Side-chain replacements in a minibinder against a GDSL-like lipase/acylhydrolase

The starting design is a 63-residue minibinder whose three helices lie against helices and loops of a GDSL-like lipase/acylhydrolase from Bacteroidota. All structures and outcomes here are computed rather than measured, and real binding may differ.

Target sequence: MKHLFVLSLFISCFFITHAQEHTEQPIRPDAVFMGNSITQNWRNFHPDFFTRNNFVGKGIGGEVTLQMLARFRRDVISLNPKVLVILAGTNDIAQNQGYVTHRQIMDNIASMVDLAHFNNIRVILCSVLPAYSYRWRPDEFNQTVRPAEAIQRLNGMIRKYALEHDCAYVDFWTPMSDDKGGMKDGLSSDGVHPHPDAYFFMEELITPVIQQLCMQ

Starting design: MTQLERRAERLSFAEIRQYAAAAERFVERYGKRGPSKKIARRMAKFAKKYKKILKELEESSDD

Structure prediction before any mutation:
């Protein structure tokens, strides 16, 4: 058996190594997506969306905004993206790390915006997706917290902040919500996390906004 | 007034066009595929209602 296949692999590896030696600058992402399990699932279900657009997904399941702020330098600033997309707040309302006020949630988001702007990163703030209840919480929690109303109040604050602080605002909540403030039927199986195919709609909404900001 | 009409009153004309256009692109690209078919029907209904609301608002803005 001839070793021509093995020689071809060595030649290919040799050229790849030489090409890498001539590449002196890191590739700057067009966007970094900061978020929780919704963003993590986005990257996992739709990897081609991220790779073909030069986007990087930095969602971590279960995280609240304070946890995102804590890793912001590592996961956002170090990548030097043109645009930062923040989709965050539902786990704060669910109290995954204990009770926080809407003002505290917004302060964490505002701090991430300030860090991004200081580093010349454009920011898109997203509305928190609709949720009527959090299934990992007991019924009594959901009856007290009333996630649909709490989300709408937070989204009002996020929109206002974006308008006042040079951020773009992308509203996923309005087209994805039903008349009770939960996810429209068929867009989610658990009422919180989008169905894998619902991300195609979210991509159609946000991609032109990212592209427009990249050209500025 | 429906809940969708109340939501539209909070949105600018530019936002309404953006959401409708995104829903139309989604339906065009994905509307014939498996689970996407159900989602595409909902997004098509959303786009149609918002375009109707936008047309009515534009026609009534001559005041």
């Amino acid at each position: 058996m001839k070793h021509l296949f093995v020689l071809s692999l060595f030649i290919s590896c040799f050229f790849i190594t030489h090409a890498q030696e001539h590449t002196e600058q890191p590739i700057r992402p067009d966007a970094v997506f900061m978020g929780n399990s919704i963003t993590q699932n986005w990257r996992n279900f739709h990897p081609d969306f991220f790779t073909r657009n030069n986007f990087v997904g930095k969602g971590i399941g279960g995280e609240v905004t304070l946890q995102m702020l804590a890793r912001f330098r590592r996961d956002v600033i170090s990548l030097n993206p043109k645009v930062l997309v923040i989709l965050a707040g539902t786990n704060d309302i669910a109290q995954n790390q204990g009770y926080v006020t809407h003002r505290q949630i917004m302060d964490n988001i505002a701090s991430m915006v300030d860090l991004a702007h200081f580093n010349n990163i454009r920011v898109i703030l997203c509305s928190v997706l609709p949720a009527y209840s959090y299934r990992w919480r007991p019924d009594e929690f959901n009856q007290t917290v009333r996630p649909a109303e709490a989300i709408q109040r937070l989204n009002g604050m996020i929109r206002k902040y974006a308008l006042e602080h040079d951020c773009a605002y992308v509203d996923f909540w309005t087209p994805m919500s039903d008349d009770k403030g939960g996810m429209k039927d068929g867009l989610s199986s658990d009422g919180v996390h989008p169905h894998p195919d619902a991300y195609f709609f979210m991509e159609e909404l946000i991609t032109p906004v990212i592209q427009q900001l990249c050209m500025q | 007034m429906t809940q969708l009409e109340r939501r539209a009153e909070r949105l600018s004309f530019a936002e309404i066009r953006q959401y409708a256009a995104a829903a139309e692109r989604f339906v065009e690209r994905y509307g014939k595929r498996g689970p996407s078919k159900k989602i595409a029907r909902r997004m098509a209904k959303f786009a149609k209602k918002y375009k109707k609301i936008l047309k009515e608002l534009e026609e009534s803005s001559d005041d």

The binder's first helix sets Arg7 against target Trp173, Thr174, Ser177 and Asp178. The second presents aromatic rings to Phe200 and Phe201 and forms salt bridges with Arg159 and Glu204, while the third runs from Asp197 past Leu187 to Pro175. Throughout, residues numbered up to 63 are the binder's, and higher numbers are the target's. Each mutant is compared with the parent sequence, the best design at that point, and its replacements are carried forward only where stated.

1. F26Q/F46I probably leaves the binder holding the target less tightly. In the parent sequence, Phe26 rests against target Phe200 and Phe201, and Phe46 against Pro175. The mutant cannot be placed reliably, so the loss of aromatic packing is only an inferred cause, and neither replacement can be singled out.

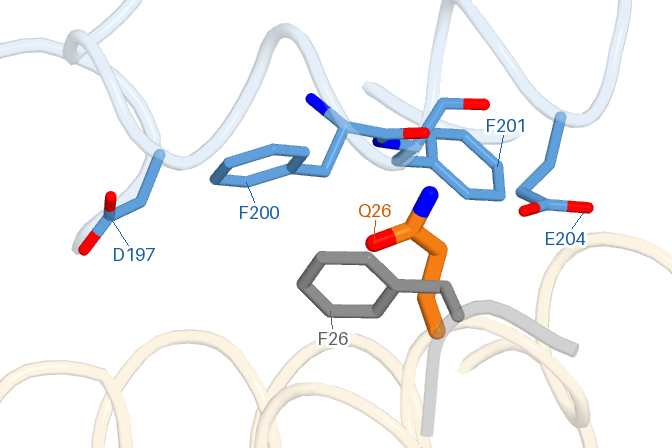
F26Q beside target Asp197, Phe200, Phe201 and Glu204, with the old side chain gray, the new one orange and target residues blue. Dashes in these pictures mark polar contacts in a single prediction; the text goes by what most predictions agree on, which may be fewer bonds.

2. The affinity of R29G/F46I is estimated to be lower than that of the parent sequence. Glycine cannot reproduce the salt bridge from Arg29 to target Glu204 and may loosen the second helix, while isoleucine removes the ring lying on Pro175. No dependable complex emerges to test either explanation.

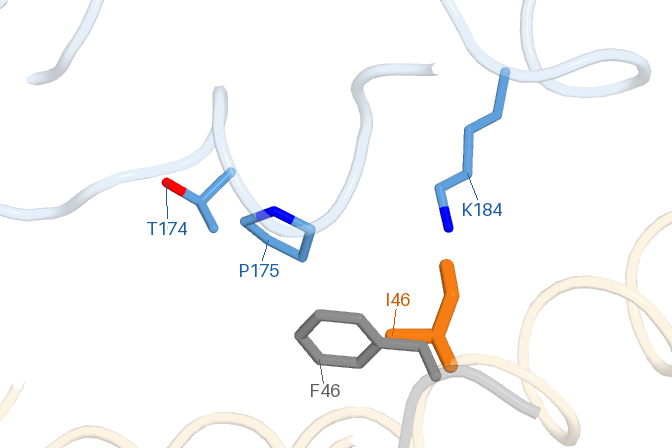
F46I with target Thr174, Pro175 and Lys184.

3. For Q3R, the model expects binding to hold. Gln3 lies against target Asp179, whereas arginine finds no lasting partner despite the acidic loop nearby. Binder Tyr19 gains contacts with Asp171 and Thr174, without evident net benefit.

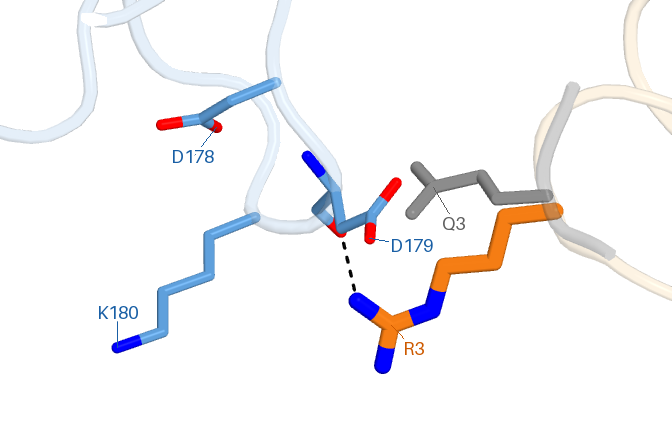
Q3R with target Asp178, Asp179 and Lys180.

4. R7Y/I39H likely makes a poorer binder than the parent sequence. Arg7 hydrogen-bonds to target Ser177 and the Asp178 backbone, and Ile39 nestles among Leu187, His195, Asp197 and Ala198. Tyrosine offers fewer donors and histidine is more polar than isoleucine, so either could fit badly, although the mutant's placement is uncertain.

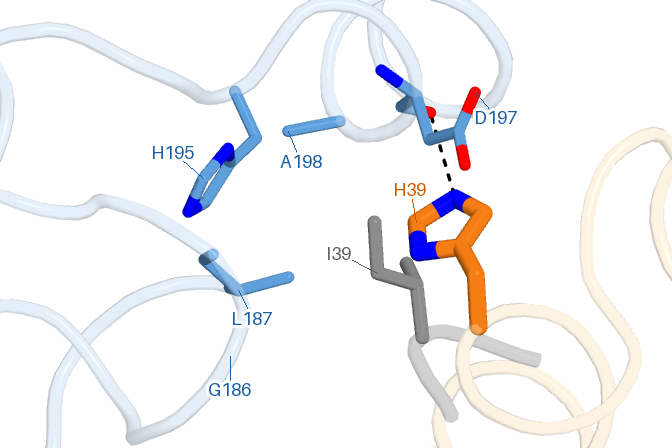
I39H with target Gly186, Leu187, His195, Asp197 and Ala198.

5. Y19N is predicted to leave the binder gripping the target more tightly. Tyrosine leans on target Asp171 and Leu205, while asparagine keeps Leu205 and meets Pro175. Binder Phe46 also reaches Thr174, though Ile39 loses His195. A smaller side chain may let the second helix settle more comfortably. Y19N is carried forward.

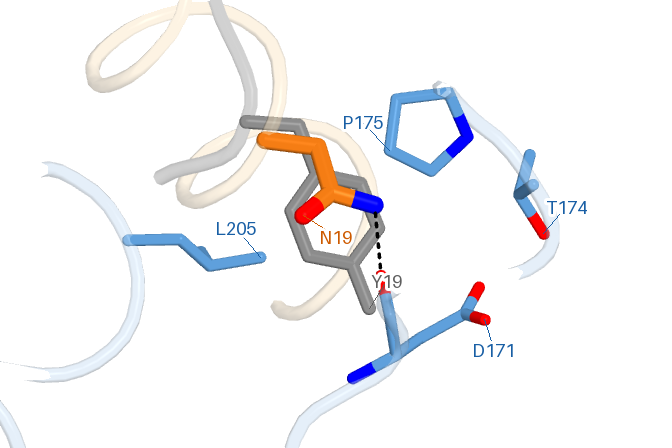
Y19N with target Asp171, Thr174, Pro175 and Leu205.

6. The estimated affinity of E15D/F46P falls below that of the parent sequence. Aspartate may be too short to preserve the salt bridge from Glu15 to target Arg159. Proline removes the ring covering Thr174 and Pro175 and could distort the third helix. Without a trustworthy bound structure, both explanations remain conjecture.

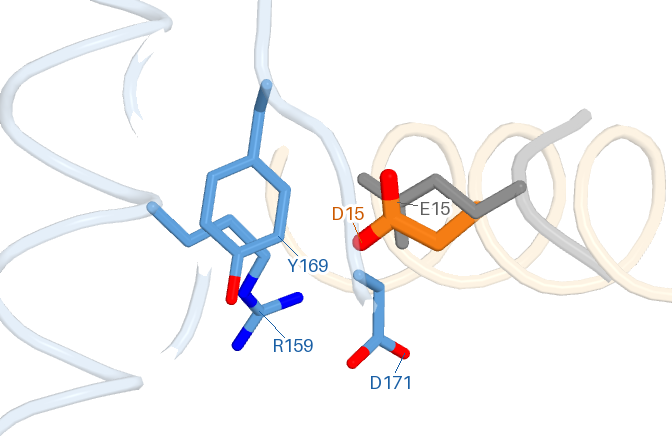
E15D with target Arg159, Tyr169 and Asp171.

7. For R10L/P35S, the model expects binding to rise sharply. Pro35 only grazes target Asp197, whereas serine hydrogen-bonds to it. Further along that helix, Ile39 regains His195 and Arg42 meets Leu187. Neither residue at position 10 makes a steady contact here, so serine offers the more visible explanation, although its effect is not isolated. Both replacements are kept.

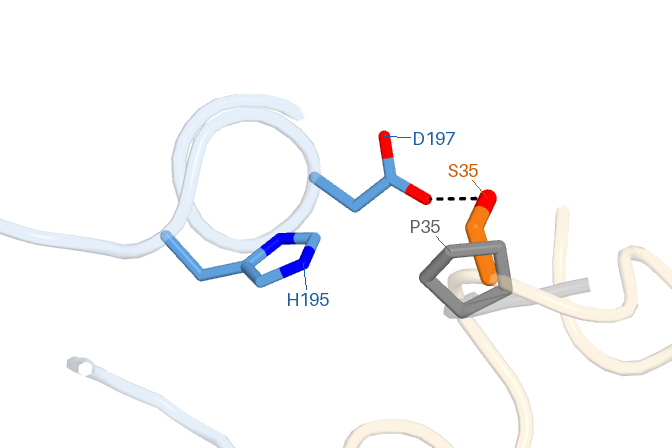
P35S with target His195 and Asp197.

8. Y30N/M43F is likely a weaker binder than the parent sequence. Asn30 still touches target Phe200, and Phe43 adds Pro175 and Leu187 to methionine's contact with Phe201. These contacts do not explain the decline, though asparagine may cover Phe200 less well, or the rigid ring at position 43 may crowd its neighbors.

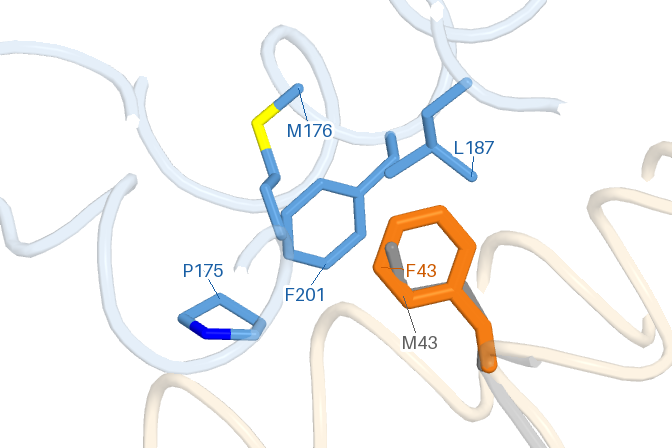
M43F with target Pro175, Met176, Leu187 and Phe201.

9. S36A/Y50F probably tightens the binder's hold on the target. Alanine stays against target Asp197 but gives up the hydrogen bonds of Ser36, and Phe50 touches Thr174 as tyrosine does. Elsewhere, Arg7 gains hydrogen bonds to Ser177 and the backbone of Asp178 and Asp179, which may contribute. Both replacements enter the parent sequence.

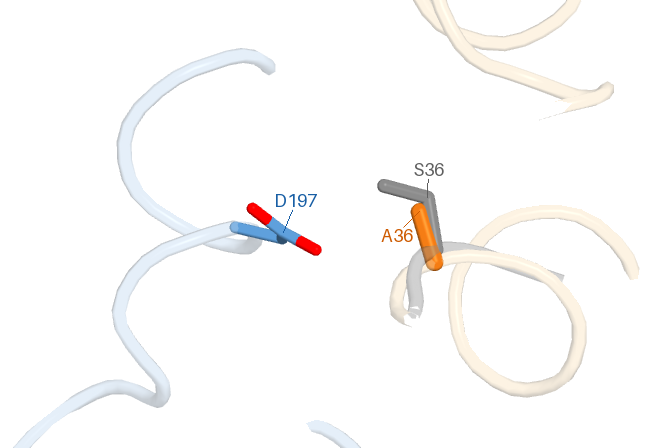
S36A with target Asp197.

10. The R7A/A36S mutant is estimated to have lower affinity than the parent sequence. Ala7 touches only target Thr174, abandoning Trp173 and the hydrogen bonds to the adjoining loop. Ser36 recovers its bonds to Asp197 and Gln3 meets Trp173 and Asp179, while Arg33 loses a salt bridge to Asp197. Truncating Arg7 is the more plausible cause.

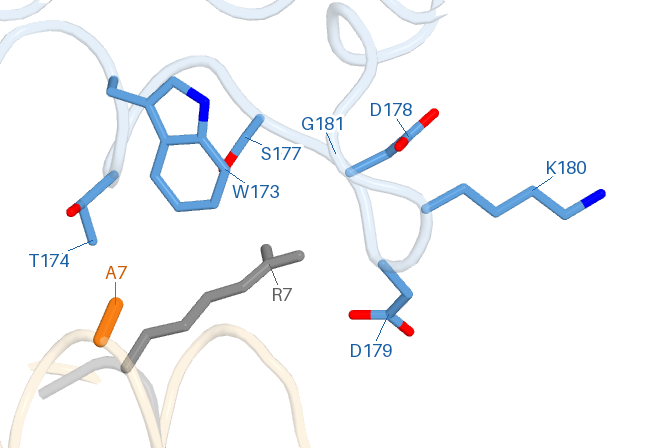
R7A with target Trp173, Thr174 and the stretch from Ser177 to Gly181.

11. For A36S/K49E, binding is expected to stay level. Serine again hydrogen-bonds to target Asp197, and position 49 has no persistent partner with either charge. The added bonds may do little more than repay the cost of taking these polar groups out of water. The parent sequence keeps Ala36.

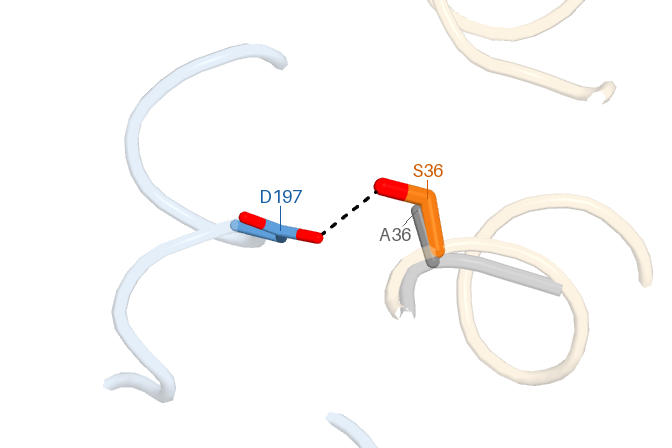
A36S with target Asp197.

12. R7S/N19W likely gives a far poorer binder than the parent sequence. Ser7 loses all of arginine's contacts. Trp19 touches target Thr174 and Leu205 as well as asparagine's partners, Asp171 and Pro175, but binder Leu11, Phe46 and Phe50 all lose Thr174. The bulky indole may displace these neighbors, compounding the loss at position 7.

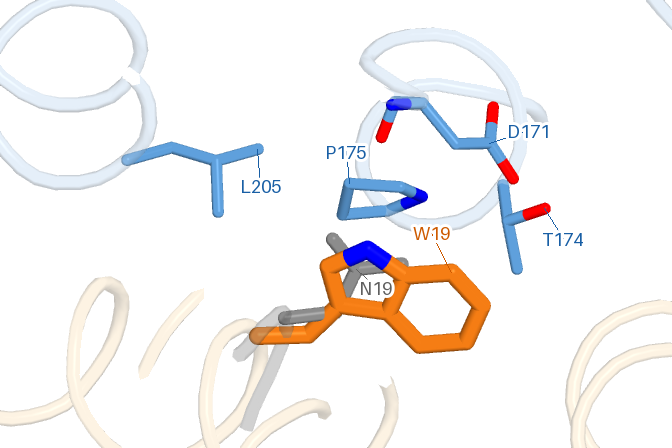
N19W with target Asp171, Thr174, Pro175 and Leu205.

13. R42A/M43L probably loosens the binder's grip. Arg42 forms a salt bridge and a backbone hydrogen bond with target Asp185 and lies along Leu187, whereas alanine merely brushes Lys184. Leu43 retains Phe201 but lacks methionine's reach to Pro175 and Leu187. Either loss could account for the result.

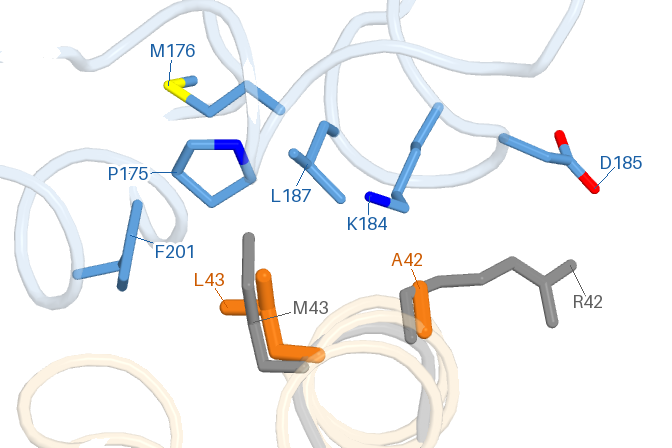
R42A/M43L with target Pro175, Met176, Lys184, Asp185, Leu187 and Phe201.

14. The affinity of Q3Y/Y30G is estimated to be below that of the parent sequence. Gln3 scarcely reaches target Asp179, while tyrosine engages Trp173 and Ser177 through Asp179. However, Arg7 trades its bonds to that loop for Thr174, suggesting competition for one site. Gly30 also gives up Phe200 and may destabilize its helix.

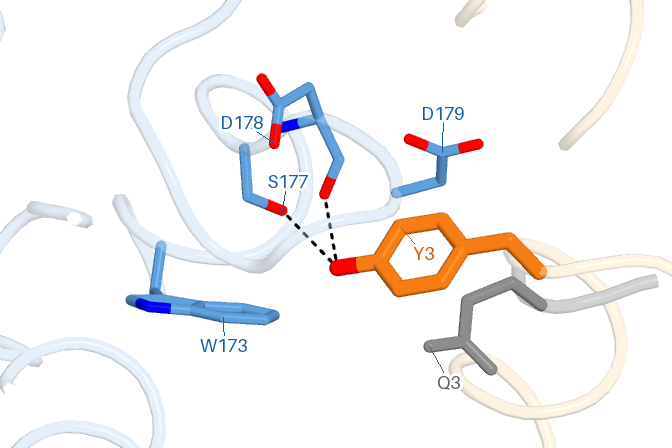
Q3Y with target Trp173, Ser177, Asp178 and Asp179.

15. For A20I/A36S, the model expects binding to rise. Ser36 restores the hydrogen bonds to target Asp197, and position 20 has no steady target contact before or after. New contacts join Gln3 to Asp179, Leu11 to Asp171 and Ala22 to Phe201. Since A36S brings no gain alongside K49E, Ile20 may help indirectly through the binder's own packing. Both replacements are retained.

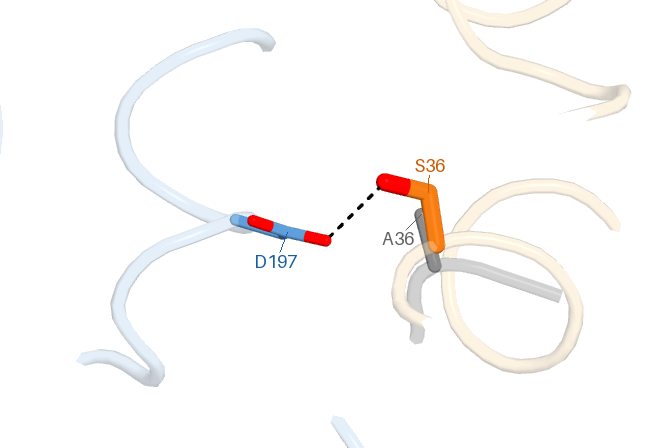
A36S beside target Asp197.

16. R7K/R33N is likely on par with the parent sequence. Like arginine, Lys7 lies on target Trp173 and hydrogen-bonds to Ser177 and the loop backbone, which suggests that either long cationic side chain serves. Asn33 loses arginine's contact with Phe200, and Ala22 loses Phe201, at no apparent net cost.

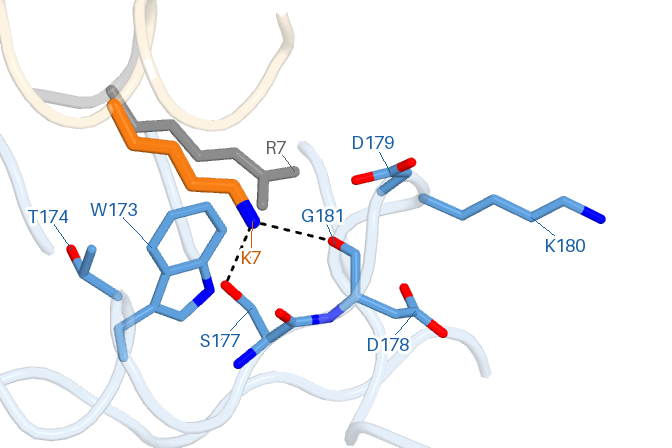
R7K with target Trp173, Thr174 and the stretch from Ser177 to Gly181.

17. L10R/N19Q probably leaves the binder attached about as tightly. Glutamine reproduces asparagine's hydrogen bond to target Asp171 and its contact with Pro175, so the amides appear interchangeable. Arg10 only skims Gln152 and Arg159, whereas the Leu10 backbone hydrogen-bonds to Arg159. Leu11 also loses Asp171 and Met43 loses Pro175, with little overall consequence.

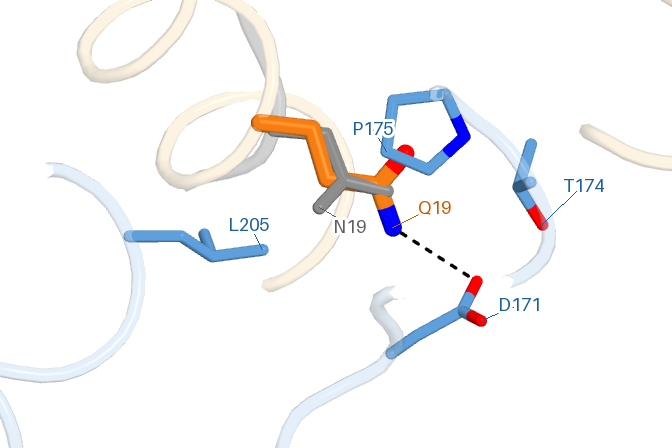
N19Q with target Asp171, Thr174, Pro175 and Leu205.

The best design overall is mutant 15, which is predicted to bind far better than the starting design and has a confidently modelled interface. It differs from the start by R10L/Y19N/A20I/P35S/Y50F, position 36 having returned to serine.

Final design: MTQLERRAELLSFAEIRQNIAAAERFVERYGKRGSSKKIARRMAKFAKKFKKILKELEESSDD

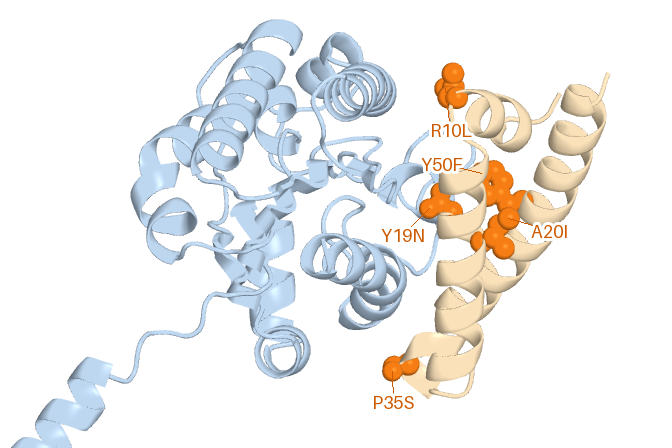
The final complex, with the target pale blue, the binder pale orange and side chains that differ from the start as orange spheres.

The predictions favor a binder with a nonpolar center: aromatic rings at positions 26 and 30 against the target's Phe200 and Phe201 patch, isoleucine at 39 by Leu187, methionine at 43 by Phe201, and phenylalanines at 46 and 50 over the Thr174 and Pro175 patch. Around this center they favor arginine or lysine at 7 for the Ser177 loop, a modest amide at 19 near Asp171, and serine at 35 for Asp197, with serine or alanine tolerated at 36. The best design also keeps salt bridges from Glu15 to Arg159, from Arg25 and Arg29 to Glu204, and from Lys38 and Arg42 to Asp185.

Because most replacements come in pairs, these individual preferences are largely inferred. With that caution, the predictions disfavor shortening the basic residues at 7, 29 or 42 to small neutral ones, removing the rings at 26, 30 or 46, introducing bulky rings at 19 or 43, and placing glycine or proline within the interface helices.